Nanobody variants against an archaeal YcfA family protein

The nanobody covered a surface of its target, an archaeal YcfA family protein, made up of beta strands, adjoining loops and a stretch of helix, where hydrophobic side chains lay among charged ones. Every structure here, and every gain, loss or lack of change, was computed rather than measured.

Target sequence: MWTALSKIPLLSALKVIKTLSAFGYEPIRRTGSHIHLLHPETKRLVTVQNHPGIAIGTLISILIQADIERKDFLSHLK

Starting nanobody: DVQLVESGGGLVQPGGSLRLSCAASGRTDDLILMGWFRQAPGKEREFIGAIMLILGRTYYAVSEKGRFTISRDNSKNTLYLQMNSLRPEDTAVYYCAAALEIRPGNIARSFDYWGQGTLVTVSS

Folding the sequences together gives this model.
């Protein structure tokens, strides 16, 4: 399981946010370099720092906050 | 705080085109949403559409029939409304609006900052 995320190039914040929108997350607020997303059904909040290359550990933390399995996230990347 | 200044209004003949501009200044780094409204004489203020600044996604009122296009210039903090095939019923004061936060499920009600408006008159 560890190899799936480590095999891809680092993703930009915009790419991460666009992929999260496929899981129902919507950007609702911006505070400086932080973009806050809300899932309107579950009320989960996820924060993504606006960075051109999101570190793998940071991405894993975002997916935990979003309650998204790594395999499902990867299947929506294009 | 955010200041919005519209420009580009004026007199235009039916069938003509006009592009409105809205310059944003002040606390613009935190803006998440910008949009356009209009108010015709004797009528309620009407939502035209908006752009969500993070993803660039545009939203238009259901009554919009594709004659209007919202766009922006990120380098200038400027919002545009391109209006084509103008009709006399498009005569109104046009307002730019902005928000720091989106109300989920109700984009049109998210706006807290407003410009002074620019008059568009469509007449022969």
């Amino acid at each position: 399981m560890w190899t799936a995320l480590s095999k891809i190039p680092l993703l930009s914040a915009l790419k991460v946010i666009k992929t999260l929108s496929a899981f129902g997350y919507e950007p609702i607020r911006r505070t400086g370099s932080h973009i806050h997303l809300l899932h309107p059904e579950t009320k989960r909040l996820v924060t993504v720092q606006n960075h051109p290359g999101i570190a793998i550990g940071t991405l894993i933390s975002i997916l935990i906050q979003a309650d998204i399995e790594r395999k499902d996230f990867l299947s929506h990347l294009k | 705080d955010v200041q919005l200044v519209e420009s580009g209004g004026g007199l235009v003949q039916p069938g003509g085109s006009l592009r409105l501009s809205c310059a944003a200044s002040g606390r613009t780094d935190d803006l998440i949403l910008m949009g356009w409204f209009r108010q015709a004489p004797g009528k309620e203020r009407e939502f035209i559409g908006a752009i969500m600044l993070i993803l660039g996604r545009t939203y238009y009122a259901v009554s919009e029939k594709g004659r209007f296009t919202i766009s922006r210039d990120n380098s200038k903090n400027t919002l545009y409304l391109q209006m084509n095939s103008l009709r006399p019923e498009d005569t109104a004061v046009y307002y730019c609006a902005a928000a720091l936060e989106i109300r989920p499920g109700n984009i049109a009600r998210s706006f807290d900052y407003w410009g002074q408006g620019t008059l568009v008159t469509v007449s022969s």

Residues are numbered sequentially along each chain, and all mutations were in the binder. At the start, Ile32 of the binder's CDR1 loop lay along the target strand from Pro27 to Arg30. In CDR2, Met52, Ile54 and Leu55 gathered around target Pro27. In CDR3, Glu101 formed a salt bridge with target Arg29, Ile102 paired backbones with target Ile28, and Pro104 rested on target Leu38.

The first candidate had glutamate in place of both Asp30 and Ile32, and threonine in place of Ile102. It ranked lower than the start and could not be placed reliably on the target. Asp30 had hydrogen-bonded to the backbone of target Gly32, and both isoleucines had covered target Ile28. Polar replacements may have suited that surface poorly, though no mutation was isolated.

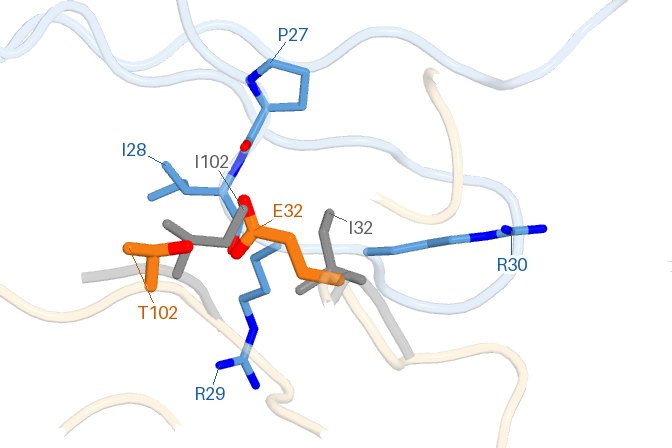
Threonine in place of Ile102 and glutamate in place of Ile32, overlaid on the earlier pose by target Pro27 to Arg30, with old side chains gray, new ones orange and target residues blue. Throughout, dashed lines are the polar contacts of just the one model drawn; the discussion ignores those that don't recur across predictions.

Asparagine in place of Met52 was predicted to be beneficial. Methionine had simply leaned on target Pro27, whereas the asparagine hydrogen-bonded to its backbone, probably satisfying an exposed carbonyl. This became the best design so far.

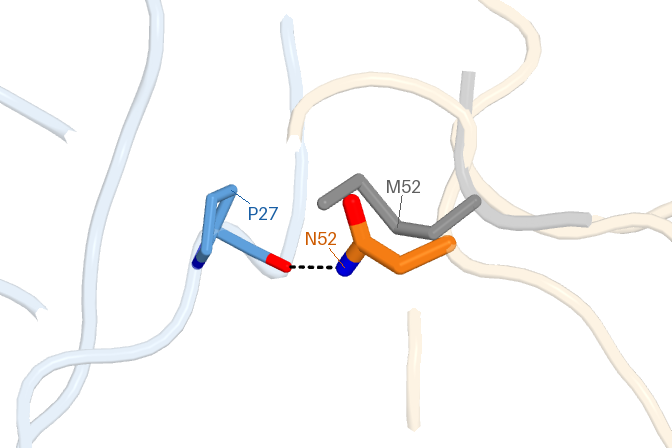
Asparagine in place of Met52, beside target Pro27.

With arginine in place of Asp29, asparagine in place of Arg57 and leucine in place of Pro104, computed binding went up, and all three were carried forward. Binder position 29 kept its backbone hydrogen bond to target Arg30, while position 57 gave up a salt bridge with target Glu26. Where proline had met only target Leu38, leucine also reached Glu26, Ile28 and Pro40. That wider coverage was a plausible source of the gain, but it was not tested alone.

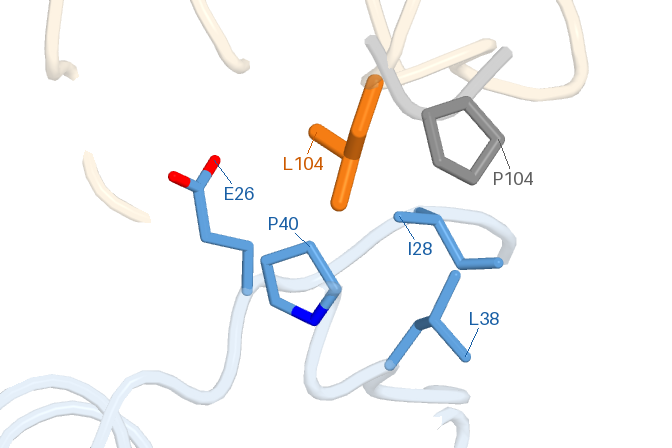
Leucine in place of Pro104, among target Glu26, Ile28, Leu38 and Pro40.

Aspartate in place of Asn52, with glycine in place of Leu104, was predicted to be severely damaging. No dependable pose emerged. Aspartate lacks the amide that could donate to the backbone of target Pro27, and glycine has no side chain to cover the patch around target Leu38, so either could have contributed.

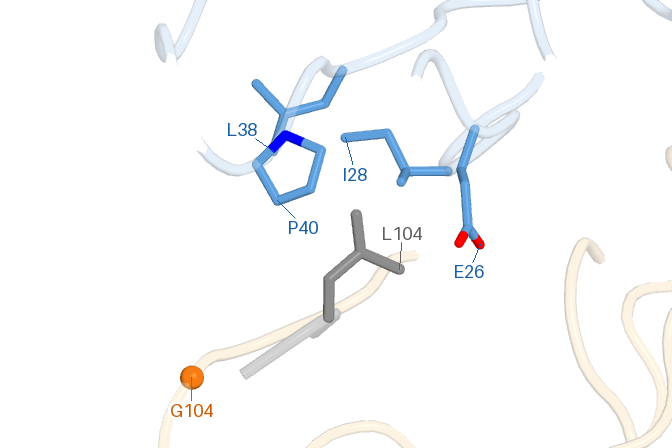
Glycine in place of Leu104, overlaid on the earlier pose by target Glu26, Ile28, Leu38 and Pro40.

A candidate with phenylalanine in place of both Ile32 and Leu33, and aspartate in place of Asn52, ranked far lower, and its placement was uncertain. Ile32 had lain against target Pro27 to Arg29, while Leu33 had made no lasting target contact. The rings may have crowded the loop while aspartate removed a hydrogen-bond donor.

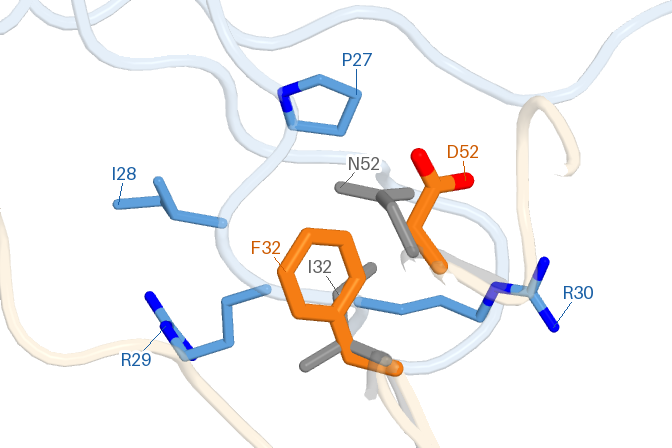
Phenylalanine in place of Ile32 and aspartate in place of Asn52, by target Pro27 to Arg30.

Aspartate in place of both Arg29 and Gly105 was computed to be favorable, making this the best design so far. Binder position 29, back to its starting residue, held the same backbone hydrogen bond to target Arg30, and position 105 had no persistent target contact before or after. The contacts did not explain the gain, although added negative charge might have suited a site bearing arginines.

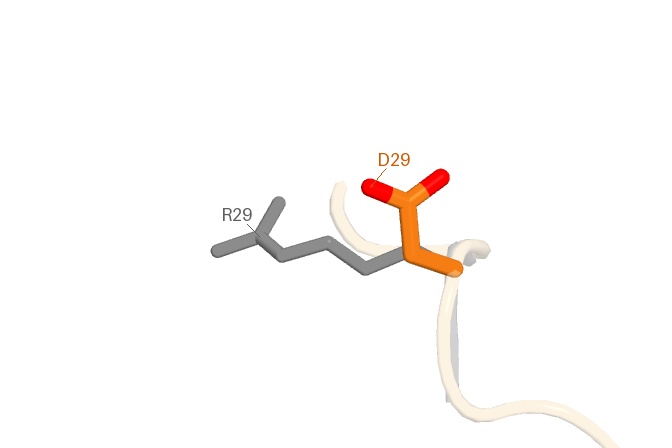
Aspartate in place of Arg29, with no target residue near enough to draw.

Computed binding fell steeply with aspartate in place of Gly56, arginine in place of Ile102 and valine in place of Asp112. Binder positions 56 and 112 remained without regular target contact. Arg102 kept isoleucine's contacts with target Ile28 and added a salt bridge to target Glu26, but binder Leu104 slipped off that glutamate and binder Glu101 stopped packing against target Arg29. The new charge pair may have come at its neighbors' expense.

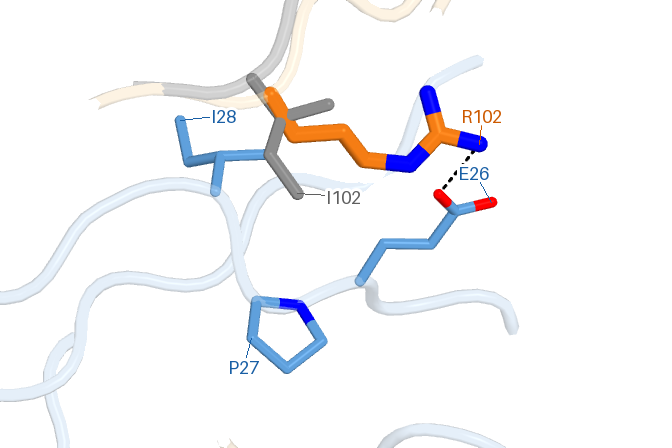
Arginine in place of Ile102, by target Glu26, Pro27 and Ile28.

Glutamate in place of Leu31, tyrosine in place of Leu55 and glutamine in place of Leu100 were together predicted to be strongly deleterious. Tyrosine kept leucine's contact with target Ile17 and Pro27 but lost Lys18, and Gln100 stayed peripheral. Binder Ile32 lost target Arg30, and binder Tyr59 lost a hydrogen bond to target Glu26. New CDR1 hydrogen bonds, including a backbone bond from Glu31 to target Arg30, apparently did not compensate.

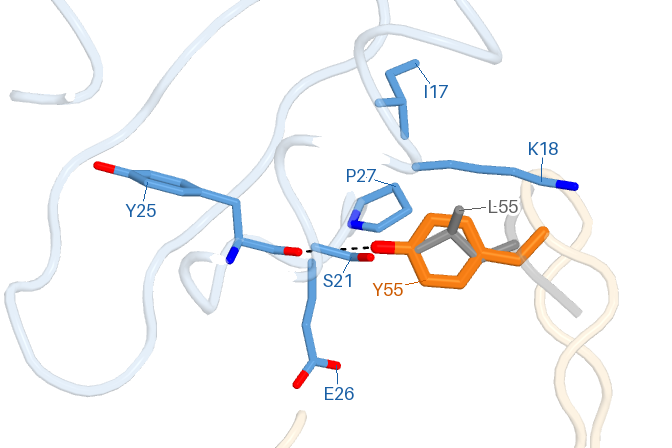
Tyrosine in place of Leu55, near target Ile17, Lys18, Ser21 and Pro27.

Methionine in place of Asn52, with arginine in place of Ile102, ranked far lower. The hydrogen bond to target Pro27 reverted to simple packing, and arginine again bridged to target Glu26. Binder Tyr59 lost its bond to that glutamate, perhaps through competition, and binder Leu55 came off target Pro27.

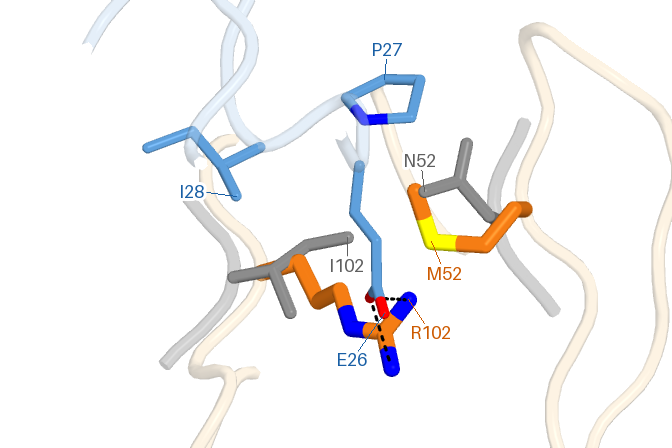
Arginine in place of Ile102 and methionine in place of Asn52, by target Glu26 to Ile28.

Methionine in place of Glu101 and serine in place of Leu104 were jointly computed to be very unfavorable. Methionine still lay against target Arg29 but could not form the salt bridge, and the small, polar serine only grazed the patch that leucine had covered. Either loss could have driven the drop.

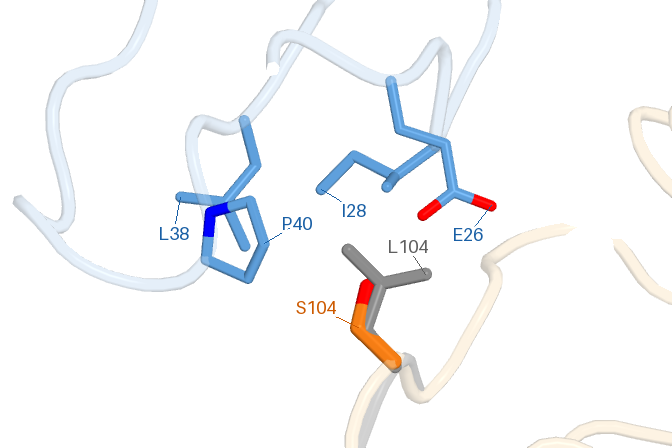
Serine in place of Leu104, by target Glu26, Ile28, Leu38 and Pro40.

With glutamate in place of Asn52, valine in place of Ile102 and glycine in place of Asp105, computed binding went down sharply. The model settled on no clear pose. By inference, glutamate could not donate asparagine's hydrogen bond to target Pro27, and valine offered target Ile28 less surface. Asp105 had no regular contact to lose.

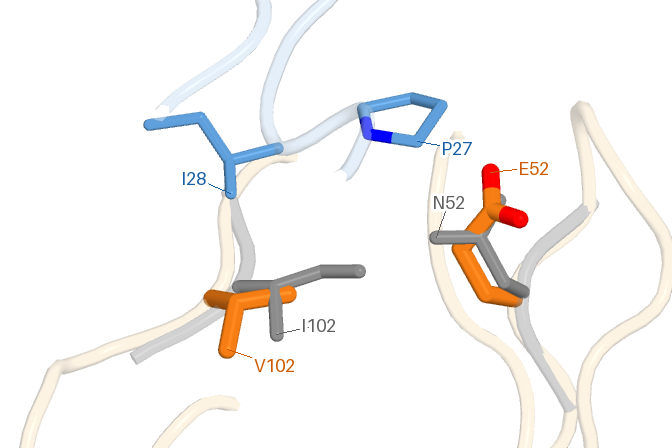
Valine in place of Ile102 and glutamate in place of Asn52, overlaid on the earlier pose by target Pro27 and Ile28.

Phenylalanine in place of Leu31 was predicted to be neutral and was not kept. Both residues only brushed target Arg30, suggesting a position at the rim with room to spare. Binder Ile32 lost contact with that arginine at no evident cost.

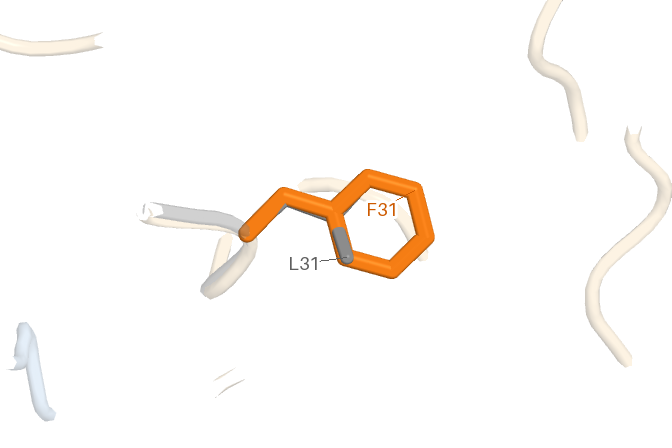
Phenylalanine in place of Leu31, with no target residue near enough to draw.

Leucine in place of Ile32, aspartate in place of Asn52 and arginine in place of Ile102 were predicted to be highly damaging in combination. Leucine no longer reached target Arg29 or Arg30, and aspartate lost the bond to target Pro27. Arginine bridged to target Glu26 and kept the backbone pairing with target Ile28, but stopped packing against it. Binder Tyr59 and Leu104 also lost contacts, suggesting a generally looser fit.

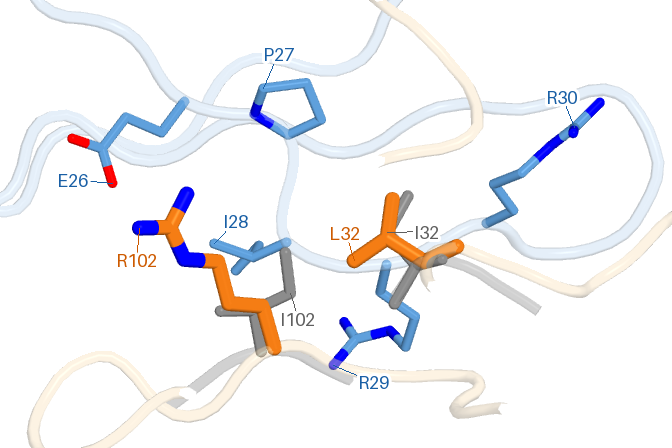
Leucine in place of Ile32 and arginine in place of Ile102, along target Glu26 to Arg30.

On its own, methionine in place of Asn52 ranked lower. Packing replaced the hydrogen bond to target Pro27, and binder Ile32 lost touch with that proline. This mirrored the earlier exchange and supported a preference for a short hydrogen-bond donor here.

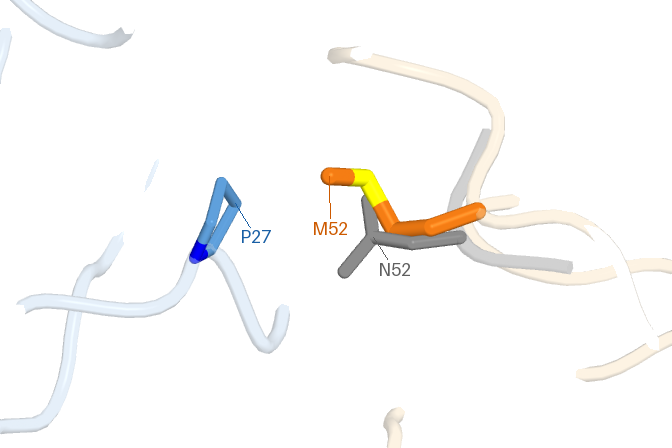
Methionine in place of Asn52, beside target Pro27.

Phenylalanine in place of Asn52, with arginine in place of Ile54, was computed to be strongly unfavorable and gave no trustworthy pose. Ile54 had nestled among target Ile17, Pro27, Arg30 and Ile35. A long, positive side chain would probably have fitted that largely hydrophobic spot badly, and phenylalanine could not replace asparagine's hydrogen bond.

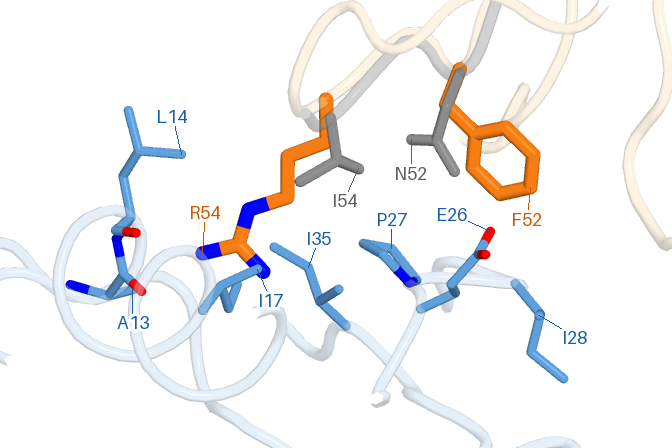
Arginine in place of Ile54 and phenylalanine in place of Asn52, overlaid on the earlier pose near target Leu14, Ile17, Pro27 and Ile35.

Phenylalanine in place of Leu55 sent computed binding far down. The ring retained contact with target Ile17, Lys18 and Pro27 and added Ser21, but binder Ile54 came away from target Ile17. The extra bulk against the helix may have displaced this neighbor.

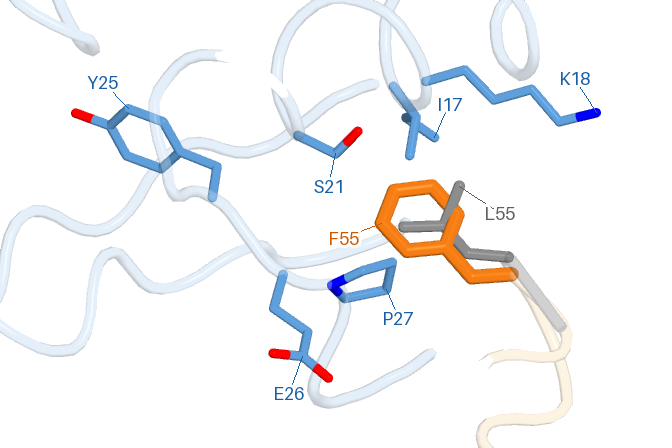
Phenylalanine in place of Leu55, near target Ile17, Lys18, Ser21 and Pro27.

Tryptophan in place of both Asp30 and Leu55 was predicted to be very deleterious. Trp30 rested on target Gly32, which aspartate had only skimmed. Trp55 traded target Lys18 for Ser21 and Glu26. The result was consistent with aromatic rings fitting poorly at position 55, though Trp30 may have shared the blame.

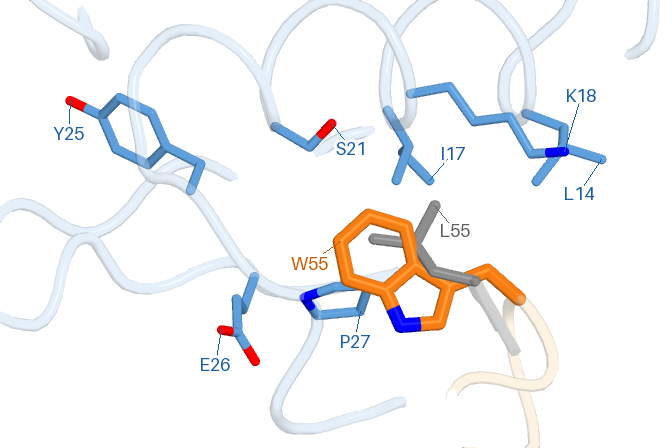
Tryptophan in place of Leu55, near target Ile17, Lys18, Ser21, Glu26 and Pro27.

A candidate with phenylalanine in place of Ile32 and tyrosine in place of Leu104 ranked far lower. Phe32 touched the same residues as isoleucine. Tyr104 left target Leu38 and Pro40 and hydrogen-bonded to the backbone of target Pro27, while binder Asn52 lost its own bond there and binder Ile54 lost target Ile17 and Pro27. Tyrosine may have competed with CDR2 for that site.

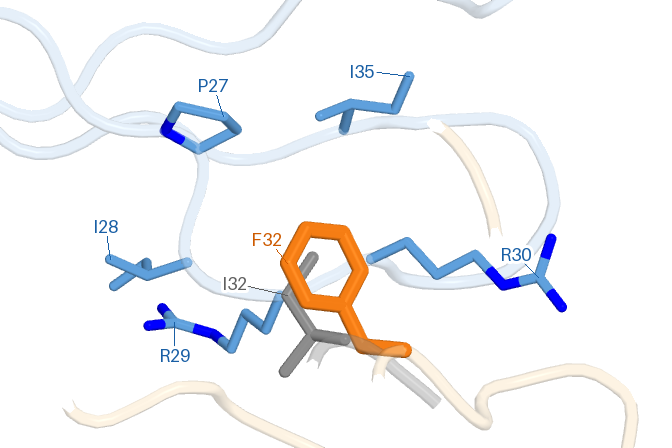
Phenylalanine in place of Ile32, by target Pro27 to Arg30 and Ile35.

The best design overall was the sixth candidate, which ranked far higher than the start and had a confidently predicted interface. It carried asparagine in place of both Met52 and Arg57, leucine in place of Pro104 and aspartate in place of Gly105.

Final nanobody: DVQLVESGGGLVQPGGSLRLSCAASGRTDDLILMGWFRQAPGKEREFIGAINLILGNTYYAVSEKGRFTISRDNSKNTLYLQMNSLRPEDTAVYYCAAALEIRLDNIARSFDYWGQGTLVTVSS

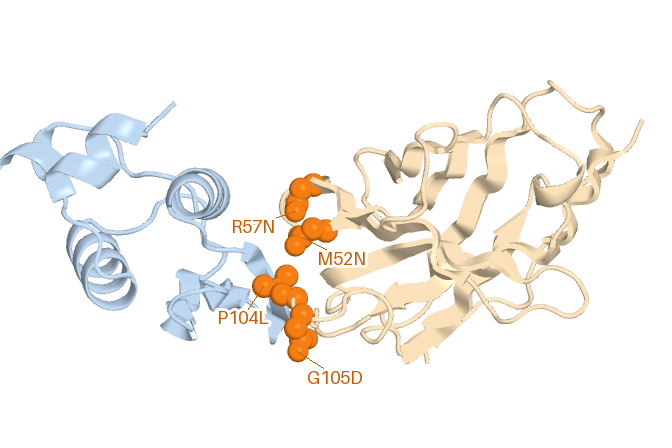
The final complex, with the target pale blue, the binder pale orange and side chains that differ from the start as orange spheres.

The predictions favored a binder that hydrogen-bonded to the backbone of the target strand and flanked it with aliphatic side chains. In the best design, binder Asp29, Asn52 and Ile102 bonded to target Arg30, Pro27 and Ile28, respectively. Binder Ile32 and Ile102 covered the strand, Ile54 and Leu55 reached the helix, and Leu104 covered the patch around target Leu38. Binder Glu101 and Tyr59 supplied polar partners for target Arg29 and Glu26.

Single mutations supported a short amide at binder position 52 and leucine over phenylalanine at 55, while position 31 tolerated a ring. On the less direct evidence of combined mutations, the predictions disfavored acidic or aromatic residues at 52, arginine at 54 or 102, larger rings at 55, very small or aromatic residues at 104, and replacing Ile32 or Glu101. They generally favored preserving this close fit over adding a salt bridge or a ring that disturbed it.